# A nanobody against a polymerase beta nucleotidyltransferase domain

An aspartate in a run of acidic residues marks one edge of this site on a polymerase beta nucleotidyltransferase domain-containing protein from Candidatus Collierbacteria. Much of the remaining surface is hydrophobic. All structures and binding outcomes here are computational predictions, and none has been measured.

Target: MRTHKAPNPQLMAYFEKEILPLVPYELKTFDDRLNLAGLPQRKYFLFGSFAEGKPSLRSDVDVAVVFDDLEIVLSSAFYGLLGEKGMLTRIKGARVEMTLFDEDDIEIMRHENPGIREIKAERENISPERLG

Starting nanobody: QVQLVESGGGLVQAGGSLRLSCAASGFTGSIDLMAWYRQAPGKEREWVAAILKATGRPRYADSVKGRFTISRDNAKNTVYLQMNSLKPEDTAVYYCNVLVITGGALFLHYWGQGTQVTVSA

Predicted structure:
């Protein structure tokens, strides 16, 4: 489906320069907590309006979390409270929202929107050309 | 205040059916997943079925595939478990669970009080 909203290149440039490089650092903290909890390997993907190139000033930074095997997550004996309900991480005022997908879901979404891309939960994997 | 209210449990003969319901209220954020778990006497609580918020895709434990169906009504924040071809080994307390994942937290699980399902031979 074609969108009717023109890209906002200034907002996209700001996102790519100021926000996107900090997303891996936030993800690293989250990913480390998942490792400590013994959860299975997972990947992270940018989706939503920033991945589509059509953000507004109120757009969240939407990150999909995808586990290799969701059944292992569901079967985990670790069901304790690991954080506070409703708490969101912000990056330069932009709210980061995480959403759970399985691997089949993300494959369908990436086929429909090639702007969806993987984000590594690592600091050294971000290069300057991704900023601009 | 967050509340999960299960209903629909009871006593049924083997081969019978029951439909469980769980109504969720008081959530201020997004729900990522709604699920059913069960705990039989002397056993660990185990996952039974789950439904993802993003896609509505159902998932089932191997022991219930083909017999149980999970579904949801998003307008009511309600999840259902249709249990067919019940066996005595399905006897357990069934718990509703809601999972919320946030950027600042790993997992936030909310549990109902449970509803007893007893399947007689």
């Amino acid at each position: 489906m074609r969108t009717h909203k023109a890209p906002n290149p200034q907002l996209m440039a700001y996102f790519e320069k100021e926000i996107l490089p900090l997303v891996p650092y936030e993800l690293k903290t989250f990913d480390d907590r998942l490792n400590l909890a013994g959860l299975p390997q997972r990947k992270y993907f940018l989706f939503g309006s920033f991945a589509e190139g059509k953000p507004s000033l109120r757009s969240d930074v939407d990150v999909a979390v995808v586990f290799d095997d969701l059944e292992i997550v569901l079967s985990s004996a670790f069901y304790g409270l690991l954080g506070e309900k409703g708490m969101l991480t912000r990056i330069k005022g932009a709210r980061v929202e995480m959403t759970l997908f399985d691997e089949d879901d993300i494959e369908i979404m990436r086929h429909e929107n090639p702007g969806i891309r993987e984000i590594k939960a690592e600091r050294e994997n971000i290069s300057p050309e991704r900023l601009g | 205040q967050v509340q999960l209210v299960e209903s629909g449990g009871g006593l049924v003969q083997a081969g019978g059916s029951l439909r469980l319901s769980c109504a969720a209220s008081g959530f201020t954020g997004s729900i990522d997943l709604m699920a059913w778990y069960r705990q039989a006497p002397g056993k660990e609580r185990e996952w039974v079925a789950a439904i993802l918020k993003a896609t509505g895709r159902p998932r089932y434990a191997d022991s219930v595939k083909g017999r149980f169906t999970i579904s949801r009504d998003n307008a009511k924040n309600t999840v259902y478990l249709q249990m067919n071809s019940l066996k005595p080994e399905d006897t357990a307390v069934y718990y509703c669970n809601v999972l919320v994942i946030t950027g600042g937290a790993l997992f936030l699980h909310y549990w109902g009080q449970g509803t007893q399902v007893t399947v007689s031979a």

Numbering is sequential along each chain, not by an antibody scheme. The aspartate is target Asp102, which faces the binder's CDR2, while CDR3 reaches toward target Phe30 and Leu82. Each mutant is made from the current lead, initially the starting nanobody.

## Leu106→Gly

The predicted effect of Leu106→Gly on binding is about neutral, so the lead stays. This CDR3 leucine packs against target Phe30, Arg33, Leu34 and Leu82, whereas glycine only grazes Phe30 and Leu81. New packing by binder Thr55 and Ala105 may compensate.

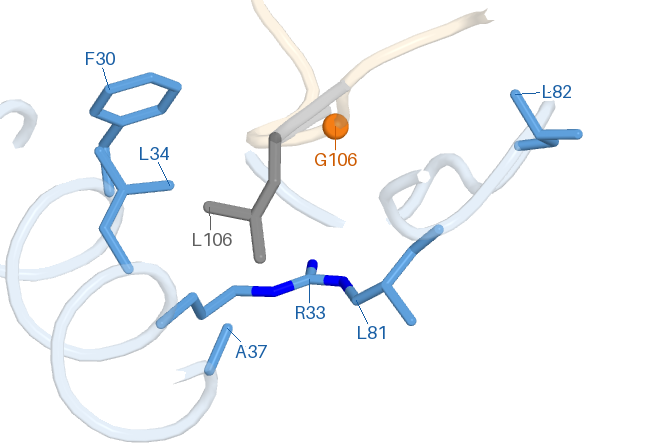
Leu106→Gly near target Phe30, Arg33 and Leu82, with the old side chain gray, the new one orange and target residues blue. The close-ups each come from a single predicted structure, whose polar contacts are dashed; a bond that most other predictions lack is treated as absent in the text.

## Arg59→Val

If the binder undergoes Arg59→Val, the complex is predicted to form less readily, and we keep the lead. This CDR2 arginine makes a salt bridge with target Asp102, which short, uncharged valine cannot replace. The mutant has no reliable pose, so blaming the lost bridge is an inference.

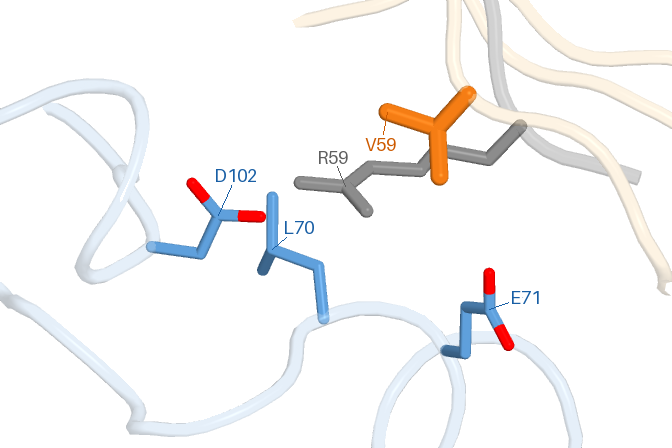
Arg59→Val near target Leu70, Glu71 and Asp102.

## Thr28→Ser, Gly29→Tyr and Phe107→Leu

Against the current lead, Thr28→Ser, Gly29→Tyr and Phe107→Leu together likely win on predicted binding, and all are carried forward. In CDR1, position 28 makes no lasting contact either way, but Tyr29 gains packing on target Met87. In CDR3, Phe107 rests against target Leu34, Leu39, Phe67, Val73 and Leu82, while its replacement finds no stable partner. The contacts do not readily explain the gain, and no single mutation can take credit.

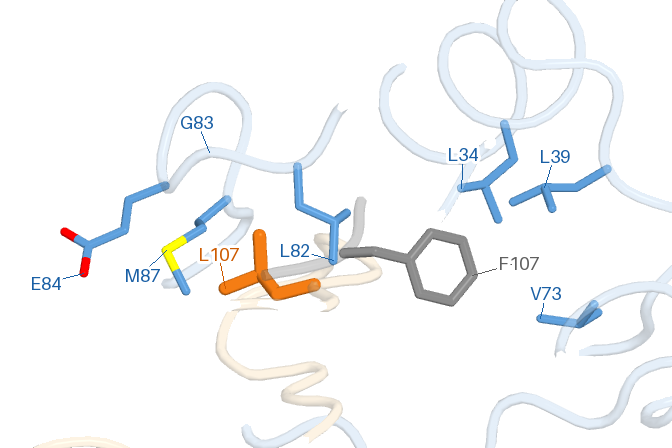
Phe107→Leu near target Leu34, Leu39, Val73 and Leu82.

## Tyr29→Gln, Gly104→Ala and Leu108→Phe

With Tyr29→Gln, Gly104→Ala and Leu108→Phe, the binder is expected to bind less tightly, so the lead stands. Gln29 gives up target Met87, which Ala104 now touches, and Phe108 adds target Gly80 to the leucine's contact with Leu82. Their separate effects are unresolved here.

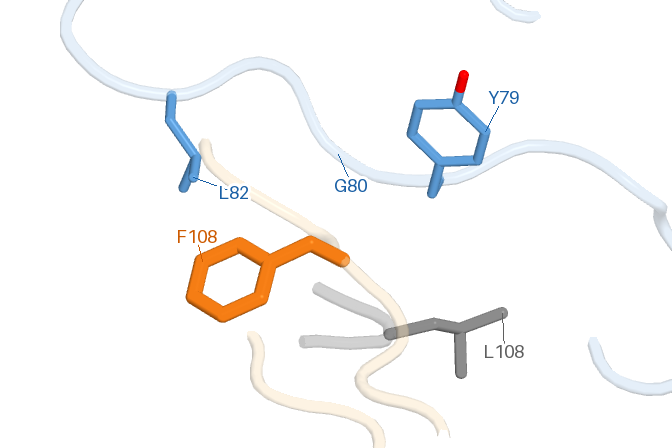
Leu108→Phe near target Tyr79, Gly80 and Leu82.

## Gly104→Ala

Gly104→Ala alone gives a weaker predicted binder than the lead and is dropped. Glycine merely brushes target Phe30 and Leu88, while alanine packs on Met87. Since added contact does not help, the loop may need a backbone conformation that glycine adopts more easily.

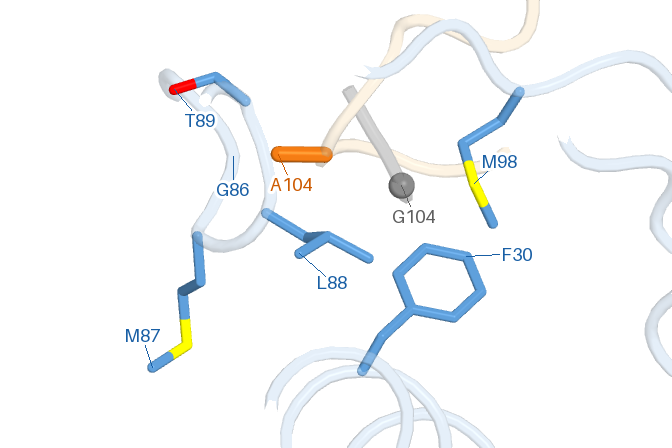
Gly104→Ala near target Phe30, Met87 and Leu88.

## Gly104→Tyr

The effect of Gly104→Tyr is a reduction in predicted binding, and glycine stays. Unlike glycine, tyrosine hydrogen-bonds to target Glu26 and packs on Thr29, Met87 and Thr89. With both small and large replacements losing, backbone freedom looks more valuable here than contact.

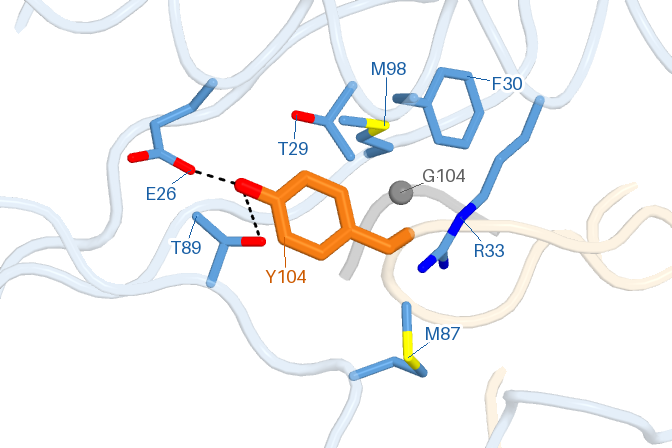
Gly104→Tyr near target Glu26, Thr29, Met87 and Thr89.

## Leu33→Phe, Gly104→Ile and Ala105→Val

With Leu33→Phe, Gly104→Ile and Ala105→Val, the modelled complex forms far less readily, and the mutant is discarded. In CDR1, Phe33 keeps the leucine's contacts with target Leu74 and Leu100 and adds Leu70. Ile104 shifts to target Glu84 and Lys85, while Val105 loses alanine's light touch on Phe30 and Gly86. Adjacent β-branched residues may distort CDR3, though the Phe33 change could also contribute.

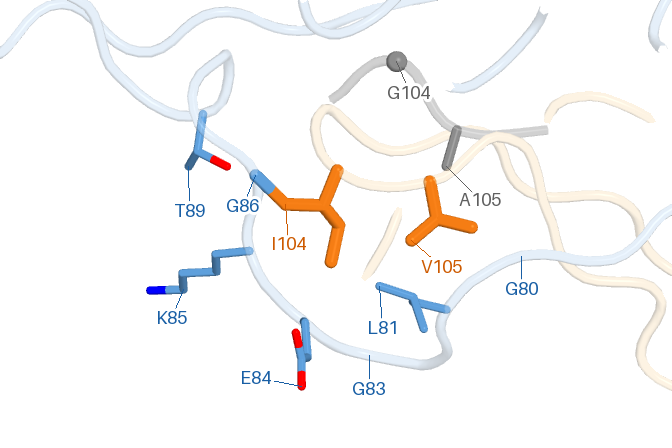
Gly104→Ile and Ala105→Val near target Glu84, Lys85 and Gly86, with the old binder laid onto the new pose.

## Gly103→Leu

Gly103→Leu likely beats the lead on predicted binding and is carried forward. This CDR3 glycine offers a backbone hydrogen bond to target Leu88. Leucine trades it for packing on target Phe30, Thr89, Val96 and Met98, and burying this largely nonpolar patch plausibly supplies the gain.

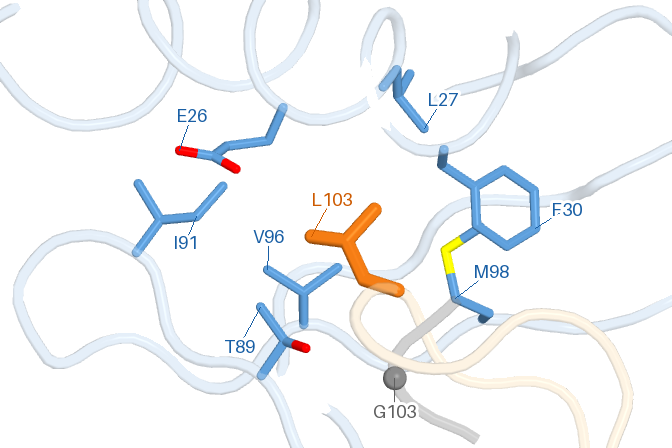
Gly103→Leu near target Phe30, Thr89, Val96 and Met98.

## Ala50→Glu

With Ala50→Glu, the binder is expected to bind much less tightly, so we keep alanine. Its methyl group in CDR2 sits against target Leu74. The mutant yields no dependable pose, but a larger, charged side chain probably suits this hydrophobic spot poorly.

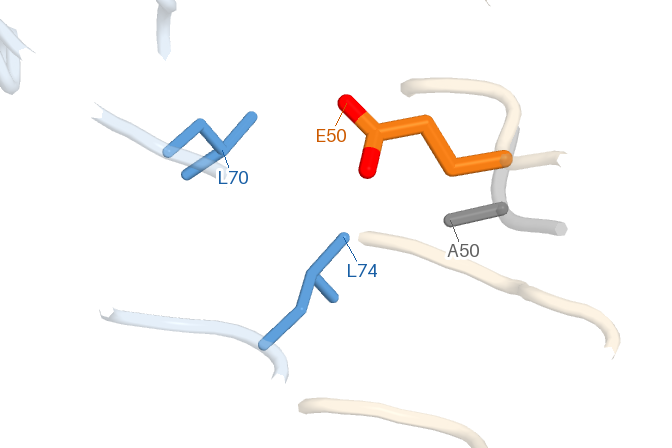
Ala50→Glu near target Leu70 and Leu74.

## Ala105→Ser

Ala105→Ser gives a predicted binder comparable to the lead and is not adopted. Alanine's backbone hydrogen-bonds with that of target Gly86, whereas serine bonds to the backbone of Gly83. Binder Thr102 gains a hydrogen bond and Leu106 loses target Phe30, so the exchanges may roughly cancel.

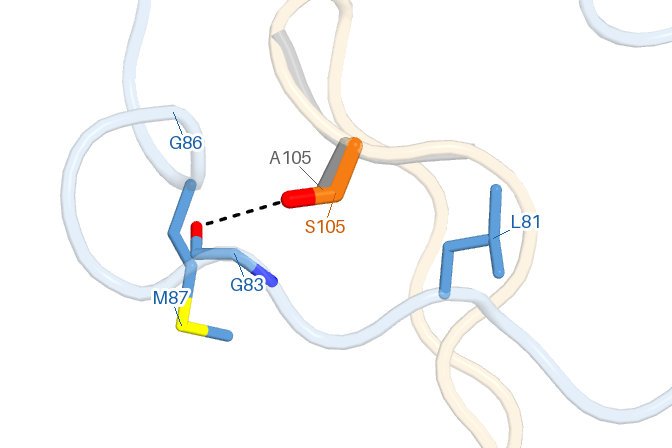
Ala105→Ser near target Gly83 and Gly86.

## Leu103→Pro

The predicted effect of Leu103→Pro is a large reduction in binding, and leucine stays. Proline retains target Thr89, Val96 and Met98 but no longer reaches Phe30, and binder Tyr29 loses target Met87. The ring's short reach and constrained backbone may both be costly.

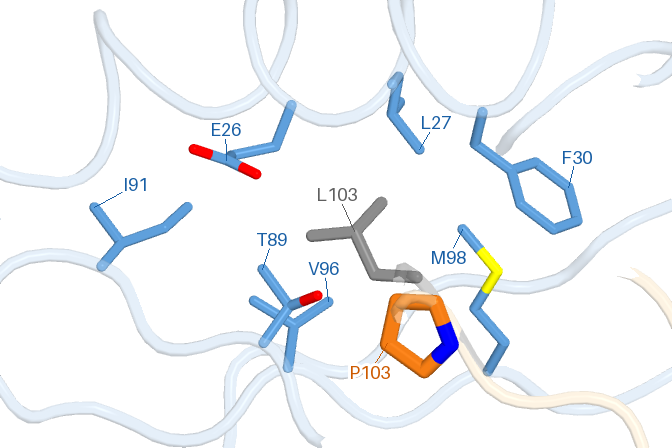
Leu103→Pro near target Phe30, Thr89, Val96 and Met98.

## Leu33→Pro, Arg59→Ser and Ile101→Leu

If the binder takes on Leu33→Pro, Arg59→Ser and Ile101→Leu, the complex is predicted to form far less readily, so the lead holds. Pro33 loses target Leu74, and Ser59 forfeits the salt bridges to target Asp102 and Asp105. In CDR3, Leu101 preserves isoleucine's packing on target Phe30, Met98 and Leu100 and adds Val65. The losses at 33 and 59 are the likelier culprits, though neither is isolated.

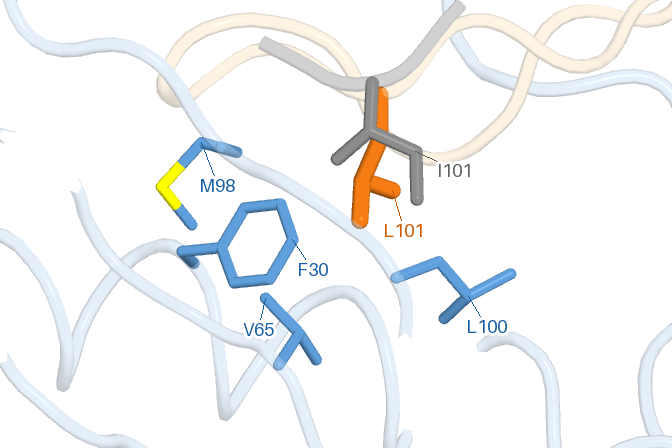
Ile101→Leu near target Phe30, Val65, Met98 and Leu100.

## Thr102→Asp

Against the current lead, Thr102→Asp likely wins on predicted binding by a wide margin, and it is carried forward. This CDR3 threonine hydrogen-bonds to the backbone of target Gly86, whereas aspartate bonds to that of Leu88 and packs on Met87. Elsewhere, binder Arg59 gains a salt bridge to target Glu103, and Leu52 gains packing on target Phe101. The new backbone anchor may seat the whole nanobody better.

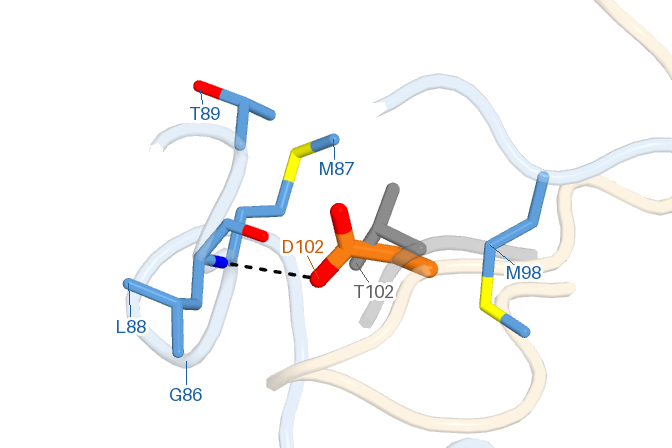
Thr102→Asp near target Gly86, Met87 and Leu88.

## Ser30→Arg, Asp32→Gln and Arg57→Ser

With Ser30→Arg, Asp32→Gln and Arg57→Ser, the binder is expected to bind much less tightly, and none is kept. In CDR1, Arg30 turns a hydrogen bond with target Glu97 into a salt bridge, and Gln32 adds a bond to the Met98 backbone while retaining Leu100. In CDR2, however, Arg57 packs along target Asp102, Asp104 and Asp105 and forms a salt bridge with Asp105, where serine manages only a hydrogen bond. That loss may outweigh the gains.

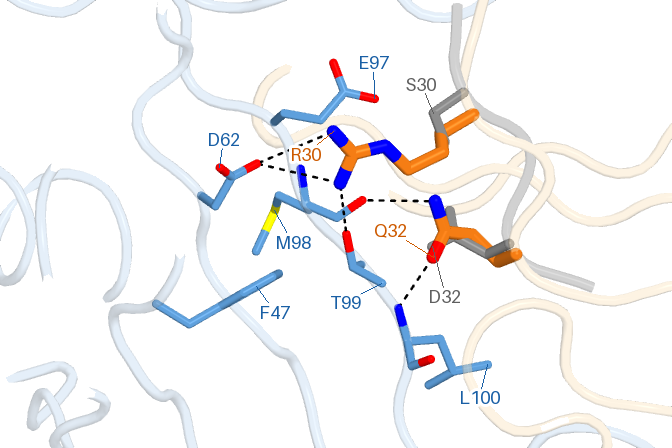
Asp32→Gln and Ser30→Arg near target Glu97, Met98, Thr99 and Leu100.

## Ser30→Arg, Leu33→Ala and Arg57→Ser

Ser30→Arg, Leu33→Ala and Arg57→Ser give a far weaker predicted binder, leaving the lead unchanged. Arg30 again pairs with target Glu97, Ser57 again gives up the bridge to Asp105, and Ala33 loses target Leu74 and Leu100. Because this mutant and the previous one share both Arg30 and Ser57, we cannot separate their effects.

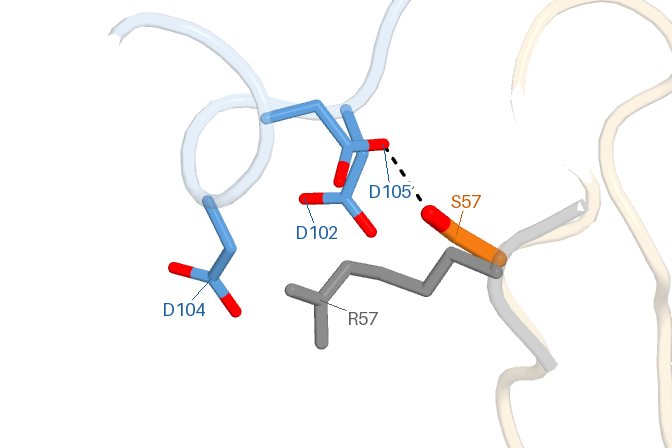
Arg57→Ser near target Asp102, Asp104 and Asp105.

## Tyr29→Asn, Asp102→Ala and Leu103→Tyr

The combined effect of Tyr29→Asn, Asp102→Ala and Leu103→Tyr is a large drop in predicted binding, so the lead remains. Asn29 loses target Glu84 and Met87, and Ala102 loses the bond to the target Leu88 backbone. Tyr103 keeps target Phe30 and Met98 and hydrogen-bonds to Glu26, but loses Leu27. Removing the aspartate plausibly matters, given its earlier benefit, but is not isolated here.

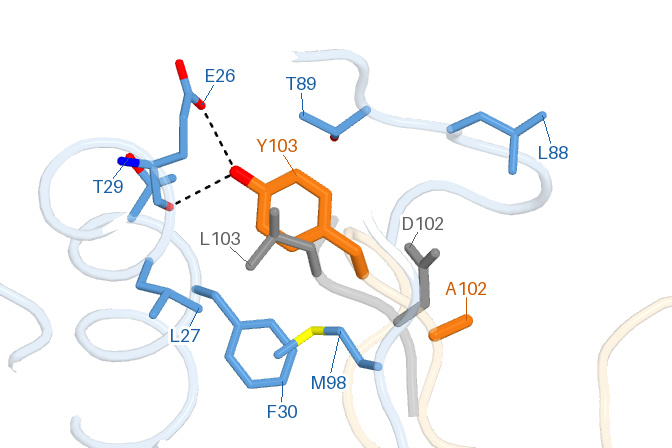
Leu103→Tyr and Asp102→Ala near target Glu26, Phe30, Leu88 and Met98.

## What the target asks of a binder

The best design carries Thr28→Ser, Gly29→Tyr, Thr102→Asp, Gly103→Leu and Phe107→Leu. It is predicted to bind far better than the start, with a confidently modelled interface.

Final nanobody: QVQLVESGGGLVQAGGSLRLSCAASGFSYSIDLMAWYRQAPGKEREWVAAILKATGRPRYADSVKGRFTISRDNAKNTVYLQMNSLKPEDTAVYYCNVLVIDLGALLLHYWGQGTQVTVSA

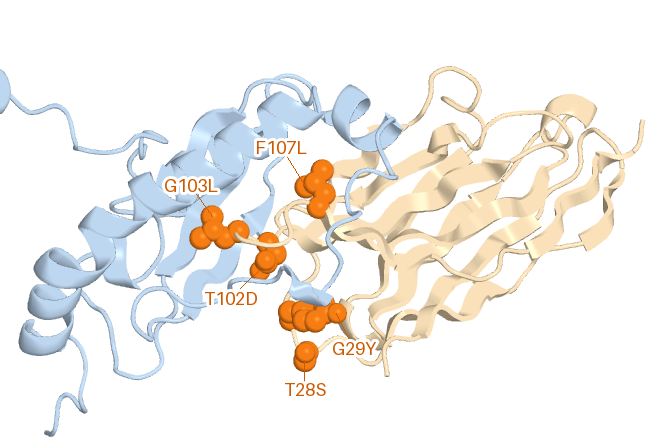
The final complex, with the target pale blue, the binder pale orange and side chains that differ from the start as orange spheres.

In CDR3, the predictions favor aspartate at 102 against the target Leu88 backbone, leucine at 103 against target Phe30 and Met98, and glycine at 104. Positions 105 and 106 tolerate serine and glycine, respectively, in the leads where these are tried.

In CDR2, they favor arginine at 59 facing the target's acidic Asp102–Asp105 stretch, and small, nonpolar alanine at 50 against target Leu74. Arg57, Leu33 and Tyr29 also look worth keeping, although that evidence comes only from combined mutations.

The predictions argue against charge at binder position 50, proline at 103, a side chain at 104, and removing the arginines beside the acidic loop. Extra contacts alone are a poor guide, since several mutants gain them and still lose predicted binding.